The target is the Ras-like GTP-binding protein RhoL from Pectinidae.

Target sequence: MVVTMDTKNVICTLVGDGMVGKTCLAKVFADKVFPDQYVATVQDRYSGQAWFAGDQYSITITDSAGEHEGSDVRRMSYCKSDVILLCYSVLDRESYDSLRTHWSREVGSLAKRCPVLVVALQTDKRTTKHVTTEEGRRMTKSVKANGFIECSARNVSNVKDVFENVVRMCLKNRKRKVTLLKRILGR

Starting binder sequence: QSPLRFSFLSDEDKEKLIAAAEYAADNGMSPEEIIQEVRRALIKRIGGNPELIQKVMEAYMEAFDQDEDDDDDDDDDDRDVDDFDQ

Folding the sequences together gives this model.
Amino acid sequence: MVVTMDTKNVICTLVGDGMVGKTCLAKVFADKVFPDQYVATVQDRYSGQAWFAGDQYSITITDSAGEHEGSDVRRMSYCKSDVILLCYSVLDRESYDSLRTHWSREVGSLAKRCPVLVVALQTDKRTTKHVTTEEGRRMTKSVKANGFIECSARNVSNVKDVFENVVRMCLKNRKRKVTLLKRILGR
Amino acid sequence: QSPLRFSFLSDEDKEKLIAAAEYAADNGMSPEEIIQEVRRALIKRIGGNPELIQKVMEAYMEAFDQDEDDDDDDDDDDRDVDDFDQ
């Protein structure tokens, strides 16, 4: 009996400014309920389950910005990540701008070949003055991310959709790396 | 589509590189870890010739960078990927 590699285990890392709702997203995924108040980051790892294509996956979520750790700790987290979530709040244009000016550069430096999903958070509170869906799509293209999704952590179905996309992107990337190697070798 | 590319790799060498990538992917290794497994297999097959190893690995990375299906959707249209648009 082979005690296994975790082919159904996926590691994703949350990246972005503080106070955009990253911890709430992770906690809702892990606990399946929305907390009554904003939760400050008190731990750097969360776990939950997601379903994709009839299989169940265990997702470990890490928060690279939840601690003021040195860059070595952050580099190790990125290196082990299957998918990186670049998060901003639609209510906070500064957090949106930081994706281009800071976070995408860090990810591009430390995890260039990792799939990236841009996640717009706190959409339940958005008004016409806030970051629009189209601006989010433009940012996604600007930072060369592999996808874009909007989410309100108050909506548990939205949170499920985020992490189902994480699994989908992870599996696609694993398969694609094999396919591309075959292509350059003429196979 | 140049089947004679990398003439210093035998057919068996190419099969072993692909098997390494398949093993790493099937065992749930991260994107960076899969690339490292291919590099390790390459070193095992052709030894410590750094120029040849780098030539193969650069081509692999370049192919990945040029593959729009796997990296992003920078087609400059408003149609998003399937279920990503909410």
């Amino acid at each position: 009996m082979v005690v296994t590699m975790d082919t159904k285990n996926v590691i994703c890392t949350l990246v972005g400014d503080g106070m955009v709702g990253k911890t709430c997203l992770a906690k809702v995924f892990a606990d399946k309920v929305f907390p009554d108040q904003y939760v400050a980051t008190v731990q750097d790892r969360y776990s939950g389950q997601a379903w994709f294509a009839g299989d169940q996956y265990s997702i470990t979520i890490t928060d690279s910005a939840g601690e003021h750790e040195g860059s070595d700790v952050r580099r190790m987290s990125y290196c082990k990540s299957d998918v990186i979530l670049l998060c901003y709040s639609v209510l906070d244009r500064e957090s949106y701008d930081s994706l281009r000016t800071h976070w995408s550069r860090e990810v591009g430096s430390l995890a260039k070949r990792c799939p990236v999903l841009v996640v717009a958070l706190q959409t339940d509170k958005r008004t016409t003055k806030h970051v629009t869906t189209e601006e989010g799509r433009r940012m996604t293209k600007s930072v060369k991310a592999n996808g874009f999704i909007e989410c309100s952590a108050r909506n548990v179905s939205n949170v499920k959709d985020v992490f189902e996309n994480v699994v989908r992107m992870c599996l696609k990337n694993r398969k694609r790396k094999v396919t591309l190697l075959k292509r350059i070798l003429g196979r | 589509q140049s089947p004679l590319r990398f003439s210093f790799l035998s057919d068996e060498d190419k099969e072993k590189l692909i098997a390494a990538a398949e093993y790493a992917a099937d065992n749930g290794m991260s994107p960076e870890e899969i690339i490292q497994e291919v590099r390790r297999a390459l070193i095992k097959r052709i030894g410590g010739n750094p120029e040849l190893i780098q030539k193969v690995m650069e081509a692999y990375m370049e192919a990945f960078d040029q593959d729009e299906d796997d990296d992003d959707d920078d087609d400059d249209d408003d149609r998003d990927v399937d279920d990503f648009d909410q």

All structures and outcomes are computed rather than measured, with the effect of each edit inferred from how a prediction model scores the interface.

## Candidate 1: D70P

D70P is predicted to be neutral. Asp70 lies in the binder's acidic tail and only grazes the target's Lys172 and Arg176, while proline makes no persistent contact. The charge at this position appears to contribute little, and the starting design remains the baseline.

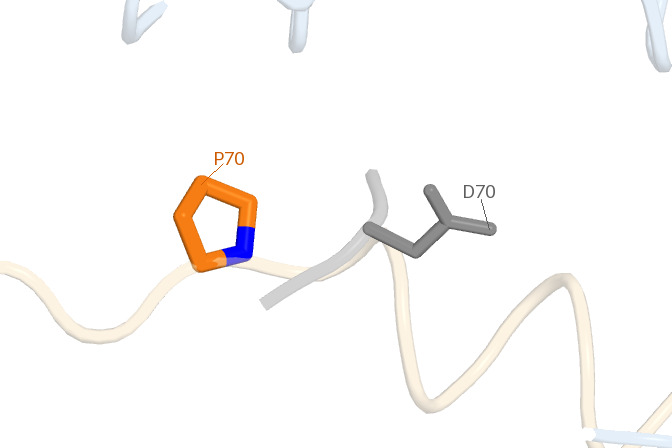
D70P, with no target residue near enough to draw; in the close-ups the old side chain is gray, the new one orange and target residues blue. Throughout, dashed lines are the polar contacts of just the one model drawn; only those that persist from model to model count as bonds in the text.

## Candidate 2: A25L

A25L is predicted to impair binding. Ala25, in the binder's first helix, rests against the target's Arg174, and leucine extends that contact to Lys175 and Val178. However, the binder repositions: its Glu22 leaves target Val178, and its Ser30 loses a hydrogen bond to the backbone of target Cys79 and a contact with Lys80. In this setting, the added nonpolar surface may not repay those losses. The edit is dropped.

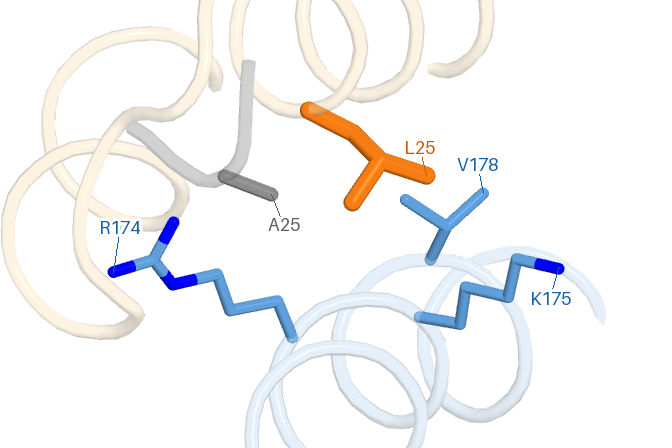
A25L beside target Arg174, Lys175 and Val178.

## Candidate 3: P31V

With P31V, predicted binding is improved. Pro31, at the start of the binder's second helix, touches the target's Asp82 and Cys114. Valine instead lies against Lys177 in the target's C-terminal helix, where the hydrocarbon stem of lysine offers a suitable partner for a small nonpolar group.

The binder settles into a new position. Its Ser30 gives up target Cys79 and Lys80, but its Met29 backbone gains a hydrogen bond to target Arg174, and its Asp65 forms a salt bridge with target Lys112. The benefit may come from this reseating as much as from valine itself. This candidate becomes the baseline.

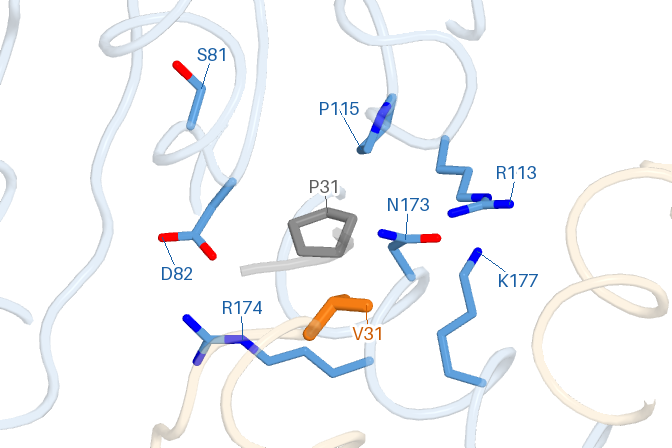
P31V with nearby target residues, including Asp82, Arg113, Arg174 and Lys177.

## Candidate 4: A25L+D70P+V81F

A25L+D70P+V81F is expected to enhance affinity. Ala25 of the baseline only brushes the target's Arg174 and Val178, whereas leucine fits against both and against Lys175. In the binder's tail, Phe81 lays its ring against target Gly147 and Phe148, where valine had no lasting contact. Pro70 remains peripheral.

Leucine alone was unfavorable in the starting design, so either the Val31 background accommodates it better or the accompanying edits outweigh its cost. Phe81 is a plausible contributor but is never tested alone. All three edits join P31V in the baseline.

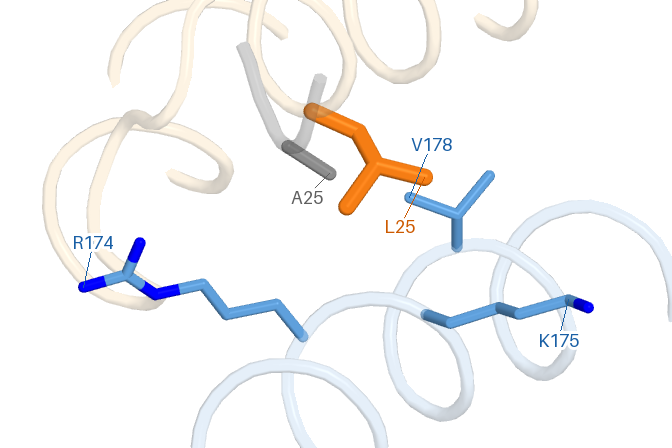
A25L in the combined candidate, with target Arg174, Lys175 and Val178.

## Candidate 5: V31Q+I34Y+D73E

V31Q+I34Y+D73E is predicted to be strongly deleterious. In the binder's second helix, Val31 covers the target's Arg174 and Lys177, and Ile34 covers Arg174 and Val178. Their replacements both turn to Lys177, glutamine through a hydrogen bond, while Glu73 in the tail finds no stable partner. The binder moves, and its Ala21 and Leu25 lose target Val178. Disruption of this nonpolar cluster is a likely cause, although the edits cannot be separated. The baseline stands.

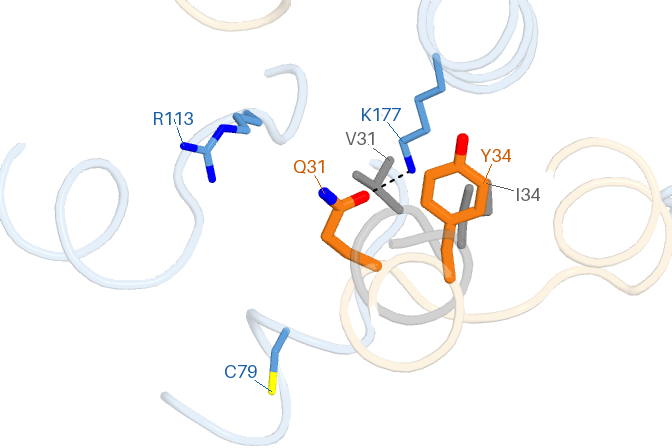
V31Q and I34Y with target Cys79, Arg113 and Lys177, the old binder superimposed on the new pose.

## Candidate 6: E15K+F64I+D77E

After E15K+F64I+D77E, predicted binding is unchanged. Lys15 forfeits the salt bridge from binder Glu15 to the target's Arg187. Ile64, in the third helix, keeps phenylalanine's contacts with target Arg113 and Lys177 but not Leu180, and Glu77 in the tail releases target Arg168. These interactions seem dispensable, unless hidden gains offset their loss. None of the edits is retained.

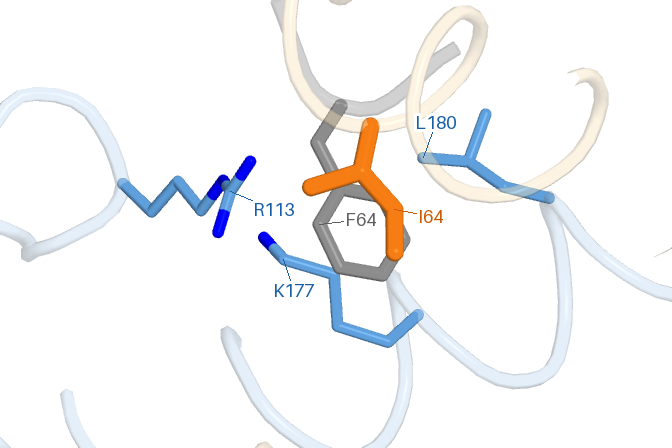
F64I beside target Arg113, Lys177 and Leu180.

## Candidate 7: V31P+D65R+F84L

V31P+D65R+F84L is far inferior by the score. The restored Pro31 touches the target's Arg174 and Lys177 just as valine does, and binder position 84 has no regular partner before or after. The clearest chemical change is in the third helix, where Arg65 replaces a salt bridge to target Arg113 with neighboring positive charges. The binder shifts, and its Met61 loses that arginine too. Repulsion and the reversal of an earlier favorable edit may both contribute. The baseline is kept.

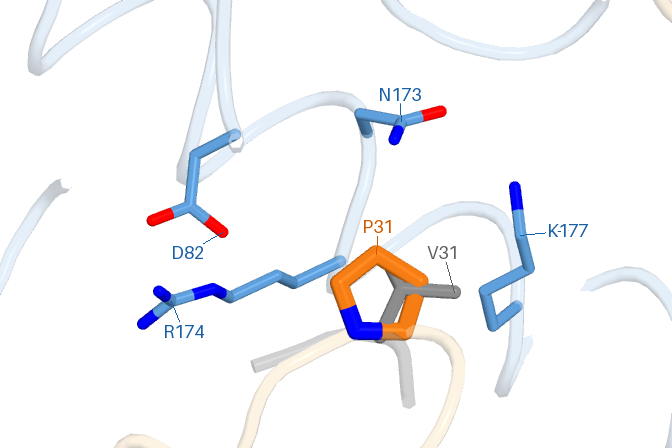
V31P with target Asp82, Asn173, Arg174 and Lys177.

## Candidate 8: F64W

F64W is expected to reduce affinity. Tryptophan meets the same target residues as phenylalanine, namely Arg113, Lys177 and Leu180, so the larger ring wins no new partner. Elsewhere, a backbone hydrogen bond between binder Asp11 and target Arg187 disappears. The contacts do not clearly explain the result, though the tolerance of isoleucine in candidate 6 suggests that excess bulk matters more here than aromatic character. Phe64 stays.

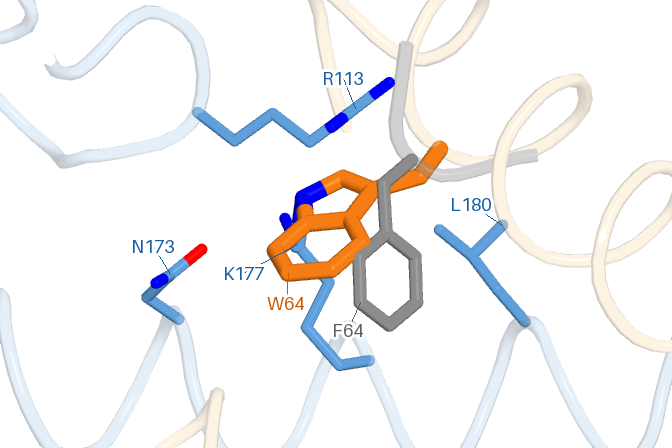
F64W among target Arg113, Asn173, Lys177 and Leu180.

## Candidate 9: E15W+V56M+M61S

E15W+V56M+M61S is predicted to impair binding severely. In the baseline, the binder's Glu15 pairs with target Arg187, its Val56 skims target Ile184, and its Met61 leans on target Arg113. The variant cannot be placed reliably, so its new contacts are unknown. Since candidate 6 tolerates losing the Glu15 salt bridge, that loss alone is an unlikely explanation. The edits are discarded.

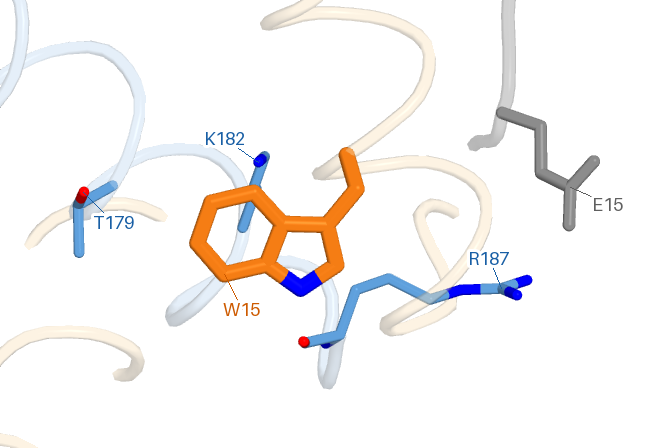
E15W near target Thr179, Lys182 and Arg187, with the variant superimposed on the baseline pose.

## Candidate 10: K14R

K14R leaves predicted binding essentially unchanged. Lys14, in the binder's first helix, lies along the target's Leu185 and Arg187. Arginine preserves these contacts and adds a hydrogen bond to the Leu185 backbone, but it also places its positive charge near Arg187. Binder Asp11 loses its backbone hydrogen bond to that residue, and binder Met61 leaves target Arg113. Gains and losses may cancel, and lysine is kept.

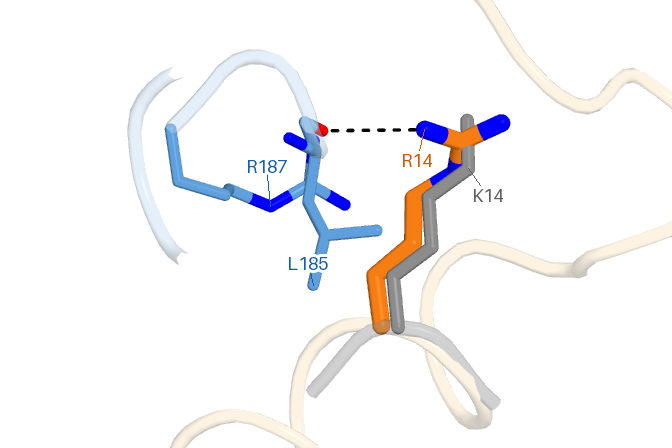
K14R beside target Leu185 and Arg187.

## Candidate 11: I34S+V38T+Y60E

For I34S+V38T+Y60E, predicted binding is greatly reduced. The original side chains, from the binder's second and third helices, line the target's C-terminal helix. Ile34 meets Arg174 and Val178, and Val38 meets Leu181. Tyr60 spans Lys177, Leu181 and Ile184 while hydrogen bonding to the Lys177 backbone.

None of the smaller, more polar replacements holds a contact, and the binder slides into another arrangement. A new salt bridge from its Glu32 to target Lys177 evidently does not make up for the lost hydrophobic surface. The baseline is unchanged.

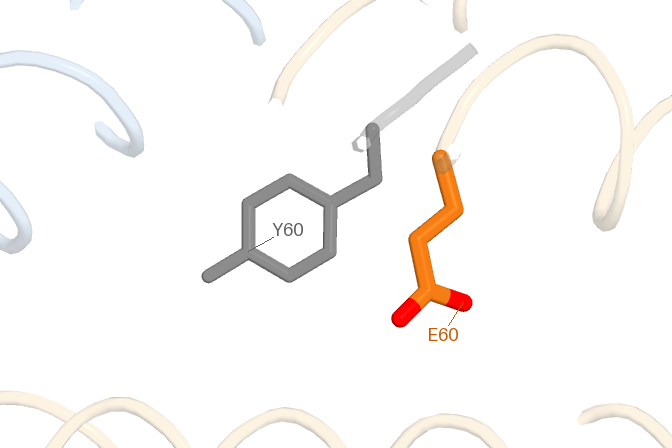
Y60E, with the old binder superimposed on the new pose and no target residue close enough to draw.

## Candidate 12: M61G

M61G is predicted to be deleterious. Met61, in the binder's third helix, lies against the target's Arg113, and glycine exchanges this side-chain contact for a backbone hydrogen bond. Because the methionine contact also disappears in the neutral candidate 10, the cost may owe more to glycine's tendency to destabilize helices. Methionine is retained.

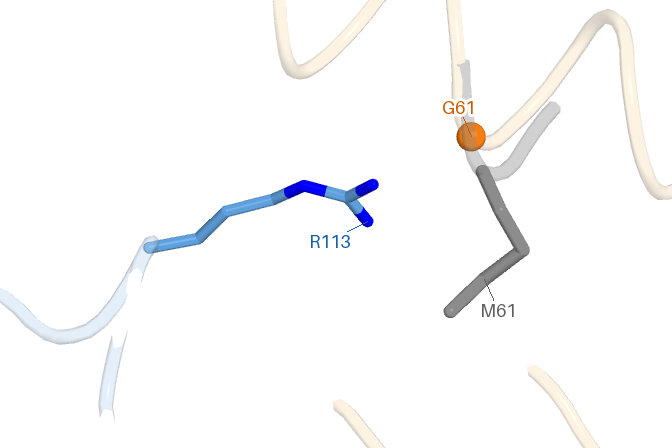
M61G next to target Arg113.

## Candidate 13: S2N+R5N+A21V

S2N+R5N+A21V is expected to reduce affinity sharply. Near the binder's N-terminus, Ser2 has no consistent partner and Arg5 only glances off target Ile184, whereas Ala21 in the first helix sits directly against target Val178. No dependable binding arrangement emerges for the variant. A branched valine could crowd the space that alanine occupies, but the N-terminal edits may share responsibility. The baseline is kept.

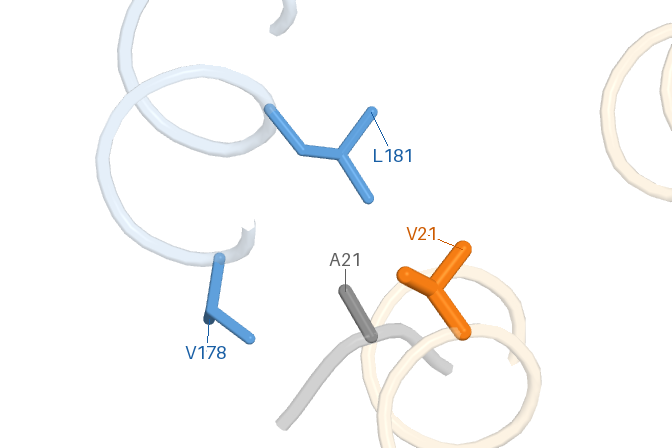
A21V beside target Val178 and Leu181.

## Candidate 14: A63M

A63M is inferior by the score. Ala63, in the binder's third helix, is only lightly in touch with the target's Leu180 and Ile184. Methionine engages both, along with Arg183, but the binder is displaced: its Phe64 loses target Leu180 and its Met61 loses target Arg113. The longer side chain may gain its contacts at the expense of the overall fit. Alanine stays.

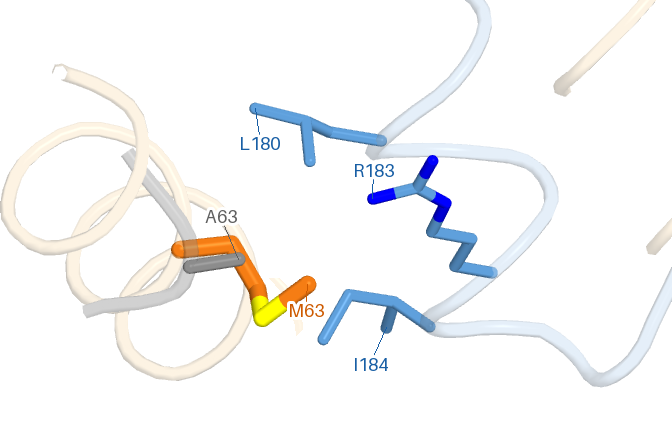
A63M with target Leu180, Arg183 and Ile184.

## Candidate 15: R79K

R79K is predicted to be neutral. Neither side chain at this position in the binder's tail makes a sustained contact with the target, and the charge is conserved. A new contact between binder Asp65 and target Lys112 brings no evident benefit, and the edit is not adopted.

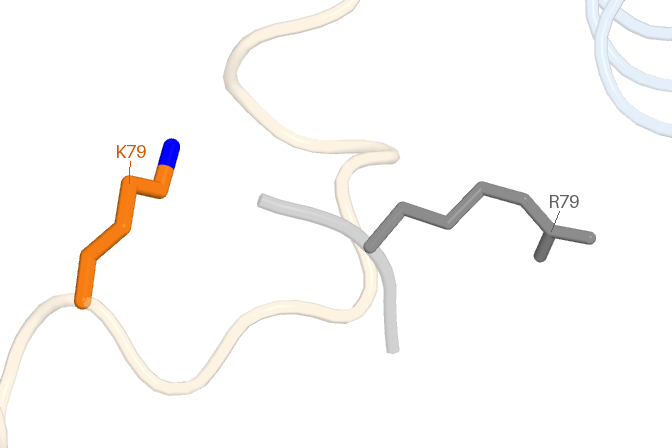
R79K, with the old binder superimposed on the new pose and no target residue within drawing range.

## Candidate 16: K14Y+E22P+D65Q

K14Y+E22P+D65Q is predicted to impair binding greatly. The edits replace binder Lys14, which lies against target Leu185 and Arg187, and remove the salt bridges from binder Glu22 to target Lys182 and from binder Asp65 to target Arg113. Proline may also distort the first helix. The variant has no trustworthy modelled placement, so these explanations remain inferences, and the baseline stands.

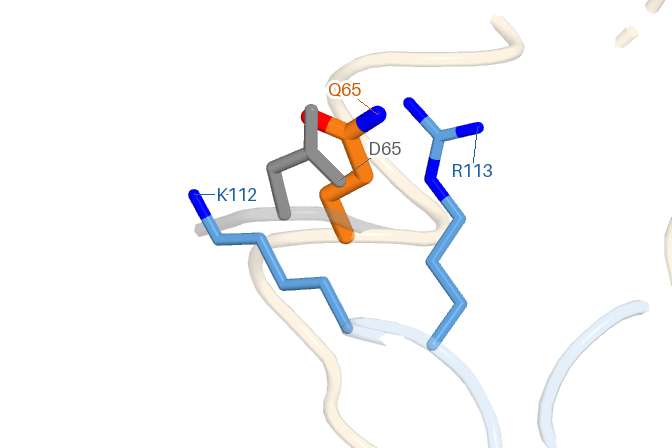
D65Q near target Lys112 and Arg113, with the variant superimposed on the baseline pose.

## The resulting design

The best design overall is candidate 4, which carries A25L+P31V+D70P+V81F. It is predicted to bind better than the starting design, and its interface is modelled with confidence.

Final binder sequence: QSPLRFSFLSDEDKEKLIAAAEYALDNGMSVEEIIQEVRRALIKRIGGNPELIQKVMEAYMEAFDQDEDPDDDDDDDDRDFDDFDQ

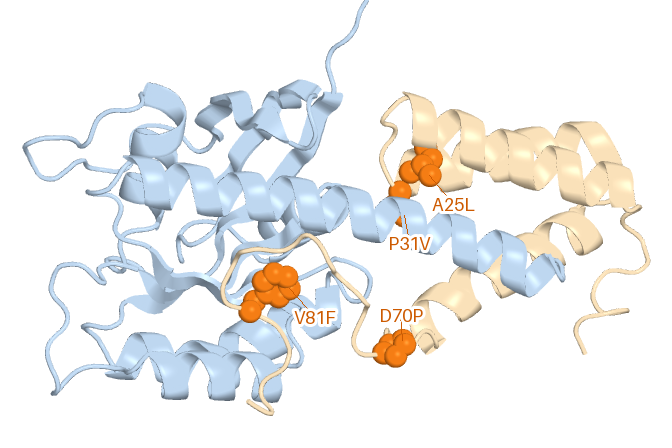
The final complex, with the target pale blue, the binder pale orange and the side chains that differ from the start shown as orange spheres.

## What the target asks of a binder

The predictions favor a close-fitting, largely nonpolar surface along the target's C-terminal helix. The binder's Ala21, Leu25, Val31 and Ile34 gather around target Arg174 to Val178, with valine at 31 the only edit predicted to help on its own and leucine at 25 seen in an improved design only alongside other edits. Binder Val38 and Tyr60 cover target Leu181, while binder Phe6, Leu17 and Ile18 cover target Leu185. Binder Met61 and Phe64 meet target Arg113, and Phe81 in the tail may add an aromatic contact at target Gly147 and Phe148.

Around this core, acidic side chains complement the basic target: binder Asp11 pairs with Arg187, Glu22 with Lys182, Asp65 with Arg113 and Asp67 with Arg176. The tested substitutions at binder positions 70 and 79 make little difference alone.

The predictions disfavor methionine at binder position 63, tryptophan at 64 and glycine at 61. With less certainty, because the edits come in groups, they also argue against polar replacements at 31, 34, 38 and 60, a larger residue at 21, proline at 22 and a positive charge at 65. Added contacts can fail to help, particularly when they disturb those already in place.